# Side-chain replacements in a minibinder against RsfS

The target is ribosomal silencing factor RsfS from an unclassified Ignavibacteriota bacterium.

Target sequence: MILTKKKKYSDSQKLAILCAQAAQDKLAENTVILDLHKIDIASSNFIVVCDCKSTVQVKSVADNILNNIVDHDLPKPKLEGMETAEWVILDFFDVVVHIFISELRSYYKLEKLWADSEFYVVNDDAELEETSYSDLKIEIENAIDEE

Starting binder sequence: MDRKEKVKLIFKKINEIEGFSRFAKVILQAALQIILDRDEDDEEDDEIIERKKEIAKKYDKDRSNRIAFRLLEKMKKYDLDEIEESIDEILDRQ

Predicted complex (target, then binder):
């Protein structure tokens, strides 16, 4: 997993991209970065959200993010929820990563909570591609129905 | 203050509570979104709030999560003024 060196991204954006790539490497589904900079009531600037089919996969995603953090000499996050692994949070202060089993993602609907944010996915070149809440809602609902 | 603005105010105040886990803050804020979107007689919304409460119990490891649990109970009543008052009491003590 490669930490992007592109000058156009802030350190927090680079961290969010690394976390998203690490999650996708372990086949996490529907991985999204929410940019909250314009939202007054937000407590962090970035949220990374993904979902997994099992608690084993949730743990694998969390561990892969942590391994990449160590490999790049980045500060360790505050970790919550690893014991049950139904919902794991890696809190890097300015970037917060949420790893859900798919059923819990449907209940918490972080994308709806932050629908006014800017939404991104990470492409194969480690670049942010803008998307929308509407497009993500359709994709997530289609994925859940197939499961 | 209208309902939407009251919810945003309460949402912001939840971010200011020291000692709450990230779980507690997200669970409470997600419950507020349900209150904002709620159809008056929608029993599914009550079930969703009850489900969030059960999930919060699973992740309650300390006293701060217990306080968040009590706030979730108040959210079932739709009383935004009571919810804000309870949060203001927490903030005043910190």
């Amino acid at each position: 997993m490669i930490l992007t060196k592109k000058k156009k991204y802030s350190d927090s954006q680079k961290l969010a991209i690394l976390c998203a790539q690490a999650a996708q490497d372990k086949l996490a589904e529907n991985t999204v970065i929410l940019d909250l900079h314009k939202i007054d009531i937000a407590s962090s600037n970035f949220i990374v959200v993904c979902d997994c089919k099992s608690t084993v996969q949730v743990k694998s995603v969390a561990d892969n993010i942590l391994n990449n953090i160590v490999d790049h000499d980045l500060p360790k996050p505050k970790l919550e929820g690893m014991e049950t692994a139904e919902w794991v949070i890696l809190d890097f202060f300015d970037v917060v990563v949420h790893i859900f089993i798919s059923e819990l993602r449907s209940y918490y609907k972080l994308e709806k909570l932050w629908a006014d944010s800017e939404f991104y996915v990470v492409n194969d070149d480690a670049e942010l591609e803008e998307t929308s809440y509407s497009d993500l809602k359709i994709e997530i609902e289609n994925a859940i129905d197939e499961e | 203050m209208d309902r939407k603005e009251k919810v945003k105010l309460i949402f912001k105040k939840i971010n200011e509570i020291e000692g709450f886990s990230r779980f507690a803050k997200v669970i409470l804020q997600a419950a507020l979104q349900i209150i904002l979107d709620r159809d008056e007689d929608d029993e599914e919304d009550d079930e969703i709030i009850e489900r969030k409460k059960e999930i919060a119990k699973k992740y309650d490891k300390d006293r701060s999560n217990r306080i968040a649990f009590r706030l979730l109970e108040k959210m079932k009543k739709y009383d935004l003024d009571e919810i804000e008052e309870s949060i203001d009491e927490i903030l005043d003590r910190q």

All structures and outcomes here are computed predictions, and none has been tested experimentally.

## Near the target's E80 and Y107

What does S21R do in the binder loop leading into helix 2? Predicted affinity stays about level with the starting design, which remains the current lead, the design each trial builds on and is compared with. Serine only grazes the target's E80, while arginine lies against it and forms a salt bridge. Water may compete with this charge pair enough to cancel its benefit.

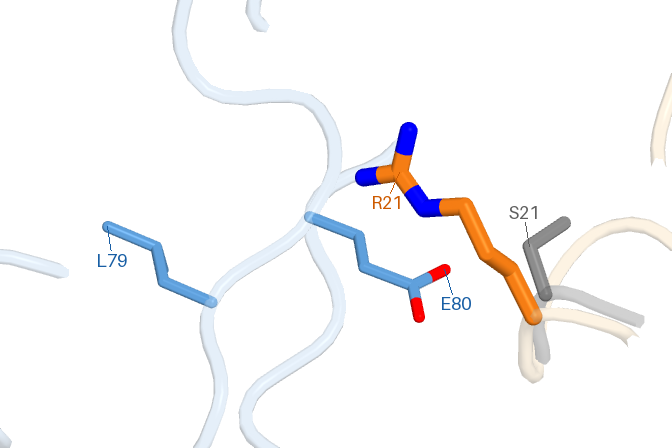
S21R beside the target's L79 and E80, with the old side chain gray, the new one orange and target residues blue. Each close-up shows one of several predicted models, with close polar atoms joined by dashes; some don't hold up in repeat predictions, and the text doesn't count them.

How does R51I, in helix 3, affect the binder? It is predicted to leave binding much the same and is not kept. Both side chains rest against the target's Y107, suggesting that this contact needs no positive charge. Elsewhere, binder V26 gains a contact with target H98, while binder F23 and I27 lose some packing.

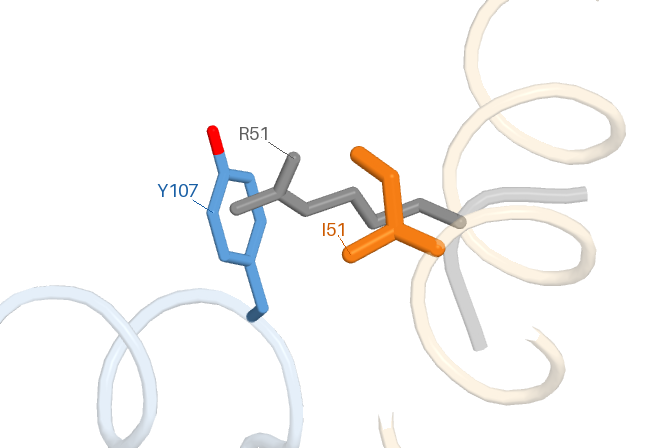
R51I beside the target's Y107.

What happens with S21W, back in the loop? Predicted affinity falls sharply. Serine's light touch on the target's E80 gives way to a complex that cannot be modelled reliably. Since the long but flexible arginine is tolerated, the rigid bulk of tryptophan may be the difficulty.

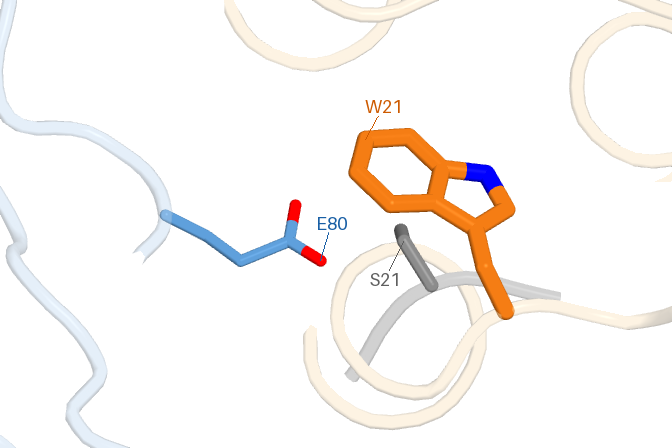
S21W beside the target's E80.

## The target's I41 loop and the surface around W87

What is the effect of N15L in helix 1? It is predicted to diminish binding. Asparagine hydrogen-bonds to the backbone of the target's I41 and lies against S43, whereas the leucine variant has no dependable placement. Leucine's side chain cannot make that bond, and its nonpolar branches may sit poorly against a polar stretch of loop.

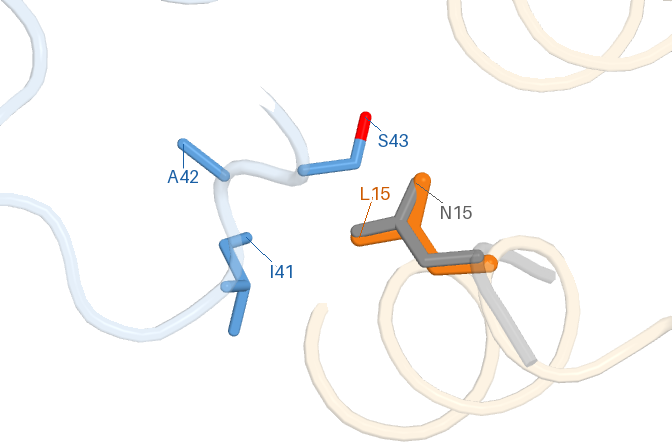
N15L beside the target's I41, A42 and S43.

What follows when N15A is combined with K52L in helix 3? Predicted affinity hardly moves, and neither replacement is kept. Alanine gives up the contacts with target I41 and S43, and leucine gives up lysine's contact with target Y108. The two effects cannot be separated, but the N15 hydrogen bond appears dispensable in this pairing. The earlier trouble with N15L may therefore owe more to leucine's bulk than to the missing bond.

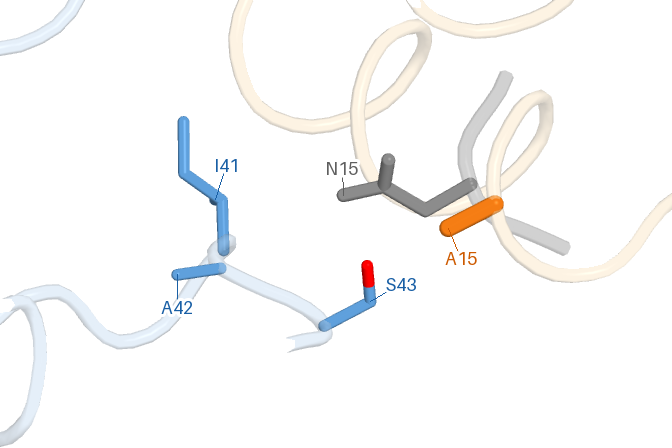
N15A beside the target's I41, A42 and S43.

How do Q33L in helix 2 and Y59P in helix 3 fare together? Predicted affinity falls, and the binder's position becomes uncertain. In the current lead, Q33 touches the target's L113, while Y59 hydrogen-bonds to T84 and lies against T84 and W87. Proline removes the ring and hydroxyl and can disrupt a helix, making it a plausible cause, though this trial isolates neither replacement.

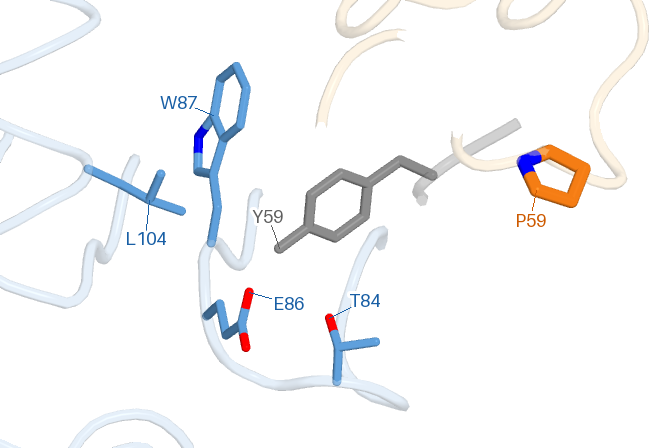
Y59P, laid onto the earlier design's pose, beside the target's T84, E86, W87 and L104.

What does V26F do in helix 2? This replacement is predicted to diminish binding. Valine nestles against the target's W87, but no convincing arrangement emerges with phenylalanine. The space beside W87 probably suits a compact hydrophobic group better than an aromatic ring.

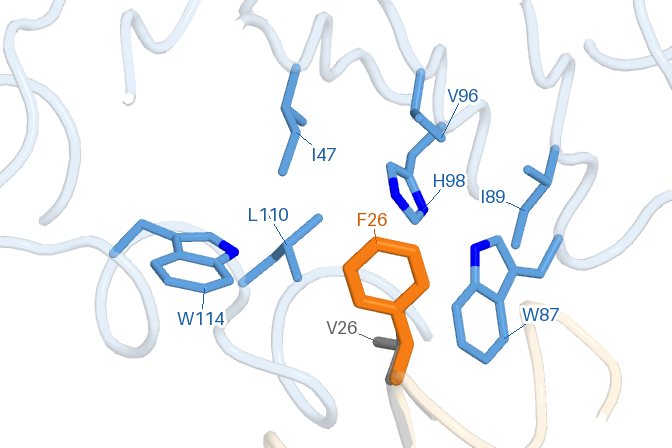
V26F among the target's W87, I89, V96, H98 and L110.

What comes of F23Y, one helical turn earlier? Predicted affinity falls here too. Phenylalanine contacts the target's E80, G81, W87 and I89, and its backbone hydrogen-bonds to E80. The tyrosine variant cannot be placed with confidence. Its only addition is a hydroxyl, which may lack room or a polar partner in this partly hydrophobic spot.

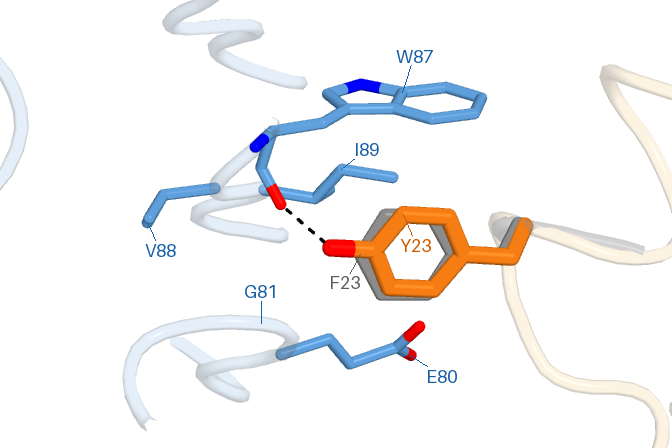
F23Y beside the target's E80, G81, W87 and I89.

## Helices 2 and 3, facing Y107, Y108 and L113

How does the design respond to K53M in helix 3? Predicted affinity rises, and this variant becomes the current lead. Neither lysine nor methionine makes a lasting contact with the target, so the interface does not explain the gain. An effect on the binder's own fold is possible.

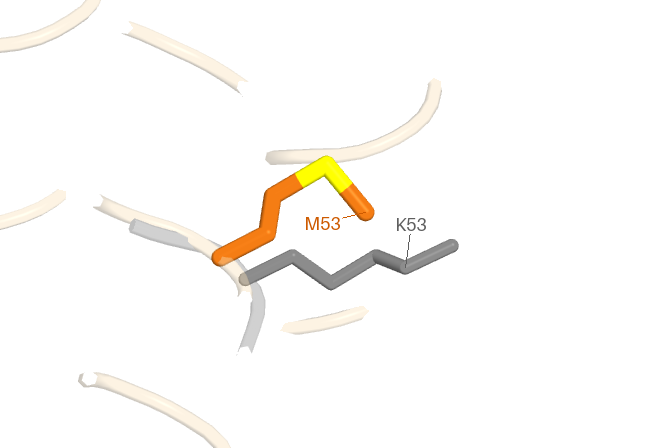
K53M, with no target residue close enough to be drawn.

What does A30L change in helix 2? It is predicted to boost binding and joins K53M in the current lead. Alanine only brushes the target's Y108 and L113, whereas leucine settles against both and reaches L110, probably filling a hydrophobic gap. The rest of the interface adjusts: binder K12 now touches target I41 and binder Y59 touches target E86, while the binder's F23 loses its packing against E80 and G81.

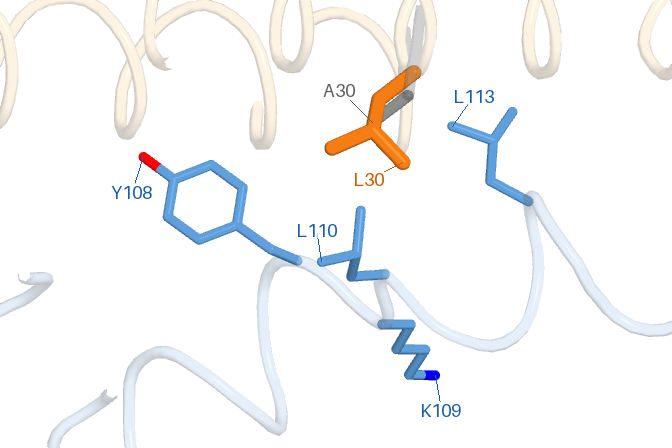
A30L beside the target's Y108, L110 and L113.

What happens with R51Q in helix 3? Predicted binding is essentially unchanged, so arginine stays. In the current lead, R51 both rests against and hydrogen-bonds to the target's Y107, and glutamine does the same. Binder F23 regains its packing against target E80 and G81, while binder R22 loses a hydrogen bond to target S43. As with isoleucine, the charge at position 51 seems optional.

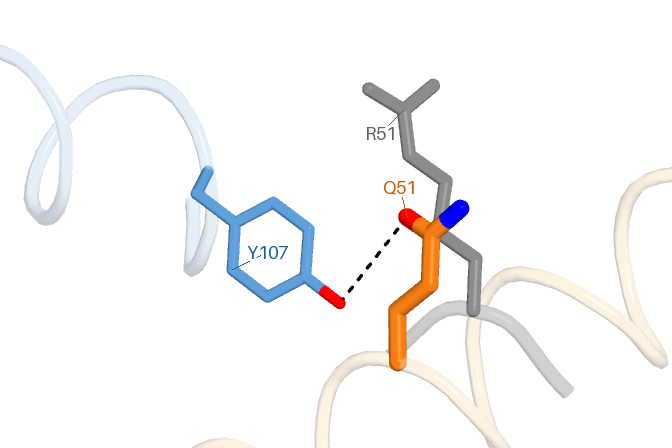
R51Q beside the target's Y107.

How does Q33M fare in helix 2? Predicted affinity holds steady, and the replacement is set aside. Methionine meets the target's L113 just as glutamine does, and binder K61 picks up a contact with target E83. The L113 contact may be too exposed to reward a more hydrophobic side chain.

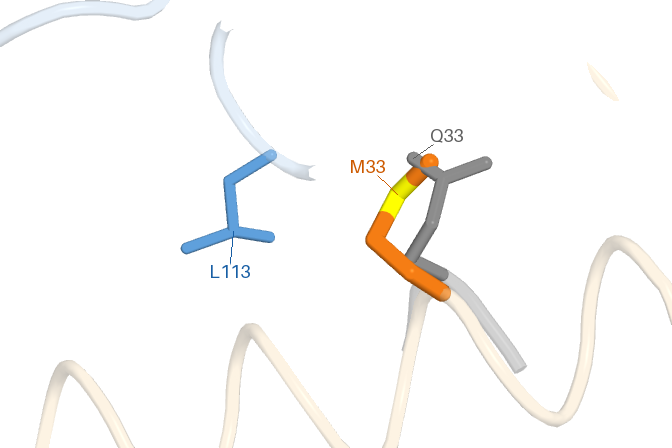
Q33M beside the target's L113.

What is the result of L30F in the same helix? It is predicted to diminish binding. Phenylalanine touches the target's Y108, L110 and L113, as leucine does. However, binder K52 loses a hydrogen bond that it makes to the backbone of target Y107 in the current lead, while binder F23 recovers its packing against E80 and G81. The larger ring may nudge the binder into a poorer fit, even with the same partners.

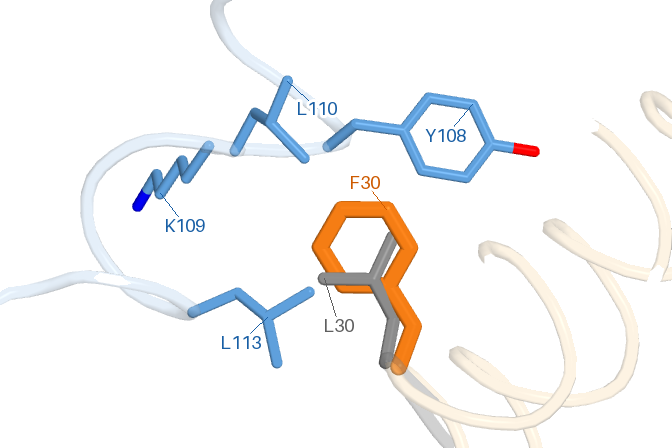
L30F beside the target's Y108, L110 and L113.

What does V26P do within helix 2? Predicted affinity falls steeply. Valine's contact with the target's W87 is exchanged for a complex with no trustworthy arrangement. Proline lacks the backbone hydrogen that a helix needs and probably distorts this one. Together with V26F, the result suggests that position 26 needs both modest size and an intact helix.

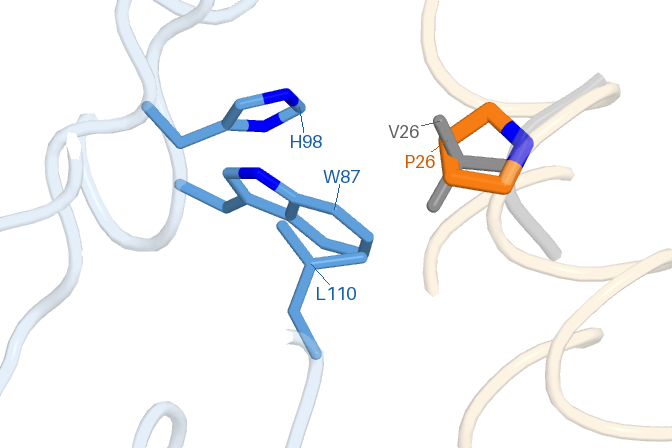
V26P beside the target's W87, H98 and L110.

How do F23M and L30I, both in helix 2, work as a pair? They are predicted to boost binding, and both enter the current lead alongside K53M. Methionine keeps phenylalanine's contacts with the target's W87 and I89, as well as the backbone hydrogen bond to E80. Isoleucine retains target Y108 but gives up leucine's contacts with L110 and L113. With no new contact to explain the gain, a more comfortable fit of flexible methionine and compact isoleucine is only a guess, and neither can be credited alone.

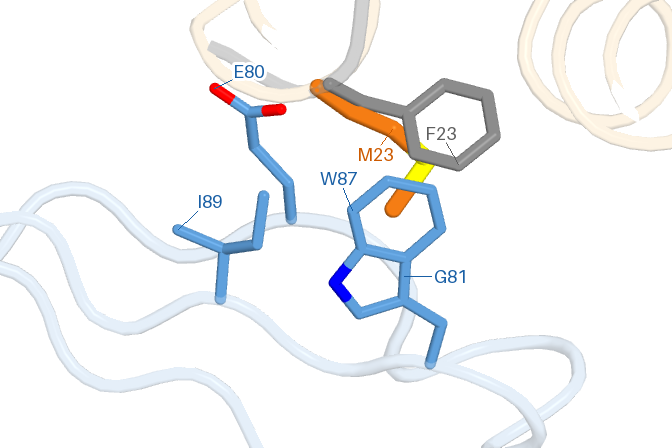
F23M beside the target's E80, G81, W87 and I89.

## The rim around K112, D40 and Y107

What is the effect of D37E in helix 2? Predicted affinity is about the same, and aspartate is retained. Either acid forms a salt bridge with the target's K112, whose flexible side chain can probably accommodate both lengths. A new hydrogen bond from the backbone of binder I48 to target Y107 brings no evident advantage.

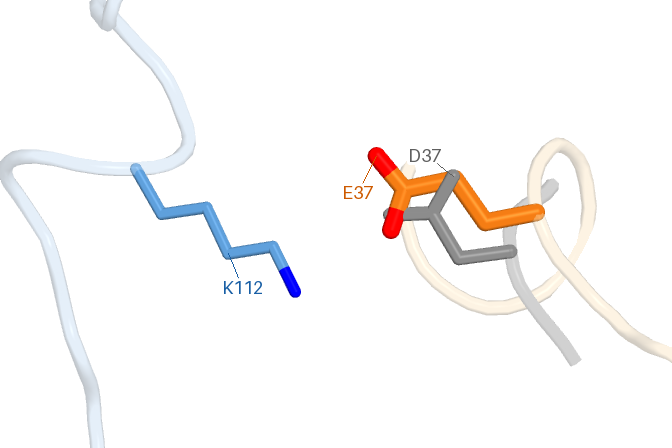
D37E beside the target's K112.

What comes of K8R in helix 1 together with A56V in helix 3? The pair is predicted to make little difference to binding and is not carried forward. Arginine keeps lysine's contact with the target's I41 and adds a salt bridge to D40. Position 56 makes no regular contact with the target as either alanine or valine. As with S21R, an extra charge pair comes without a clear gain, although A56V could be masking one.

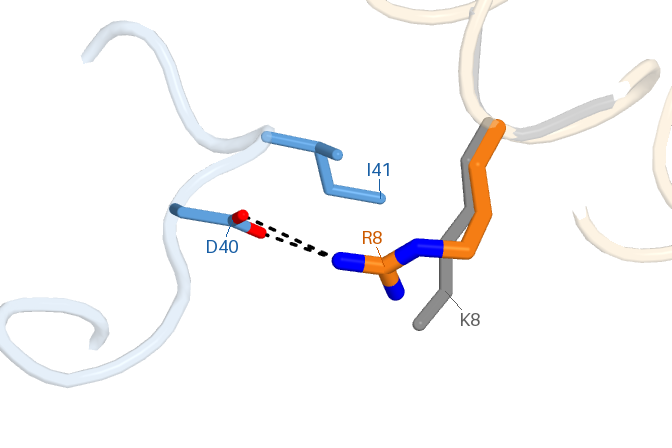
K8R beside the target's D40 and I41.

How does I48E behave in helix 3? Predicted binding shows no real change, so the current lead stands. Isoleucine only skims the target's Y107, while the glutamate variant hydrogen-bonds to it through the binder's backbone. That bond does not use the acidic group, and it also appears with D37E without a benefit.

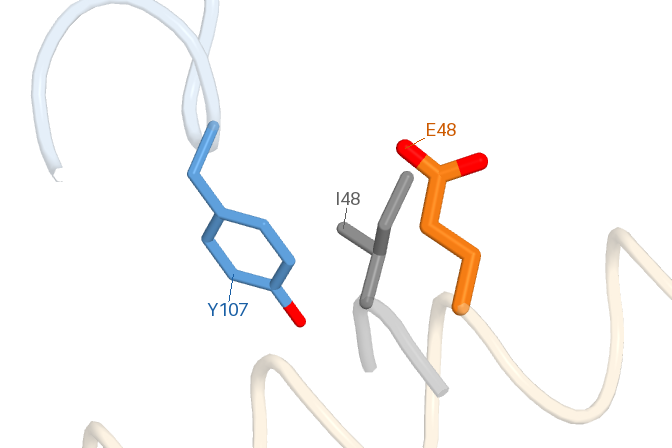
I48E beside the target's Y107.

## The design and what RsfS favors

The best design overall carries F23M, A30I and K53M relative to the start. Its predicted affinity is much higher, and its interface is modelled with confidence.

Final binder sequence: MDRKEKVKLIFKKINEIEGFSRMAKVILQIALQIILDRDEDDEEDDEIIERKMEIAKKYDKDRSNRIAFRLLEKMKKYDLDEIEESIDEILDRQ

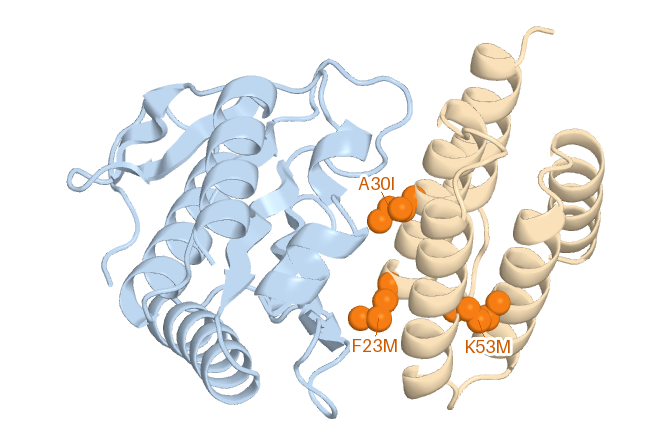
The whole final complex, with the target pale blue, the binder pale orange and the side chains that differ from the start shown as orange spheres.

The predictions favor a hydrophobic face of moderate bulk on helix 2. Binder M23, V26 and I27 gather around the target's W87, with M23 also reaching I89, and binder I30 meets target Y108. Position 23 suits a nonpolar side chain, position 26 a compact one such as valine, and position 30 a branched aliphatic one, either leucine or, alongside M23, isoleucine. Methionine is favored at position 53, although it lies outside the interface.

Other contacts persist in the models without having been tested individually. Binder F11 lies against target I41, L113 and W114, binder I55 against L104 and Y108, and binder Y59 hydrogen-bonds to T84. Binder R22 forms a salt bridge with target D91 and also contacts S43, E80, I89 and V96.

The rim looks more permissive. Binder position 37 pairs with target K112 through either acid, position 33 accepts glutamine or methionine, and position 51 meets target Y107 with charged, polar or hydrophobic side chains. Added salt bridges at the edge bring no clear predicted gain. The predictions argue against leucine at binder position 15, tryptophan at 21, tyrosine at 23, phenylalanine at 26 or 30, and proline at 26 and probably at 59.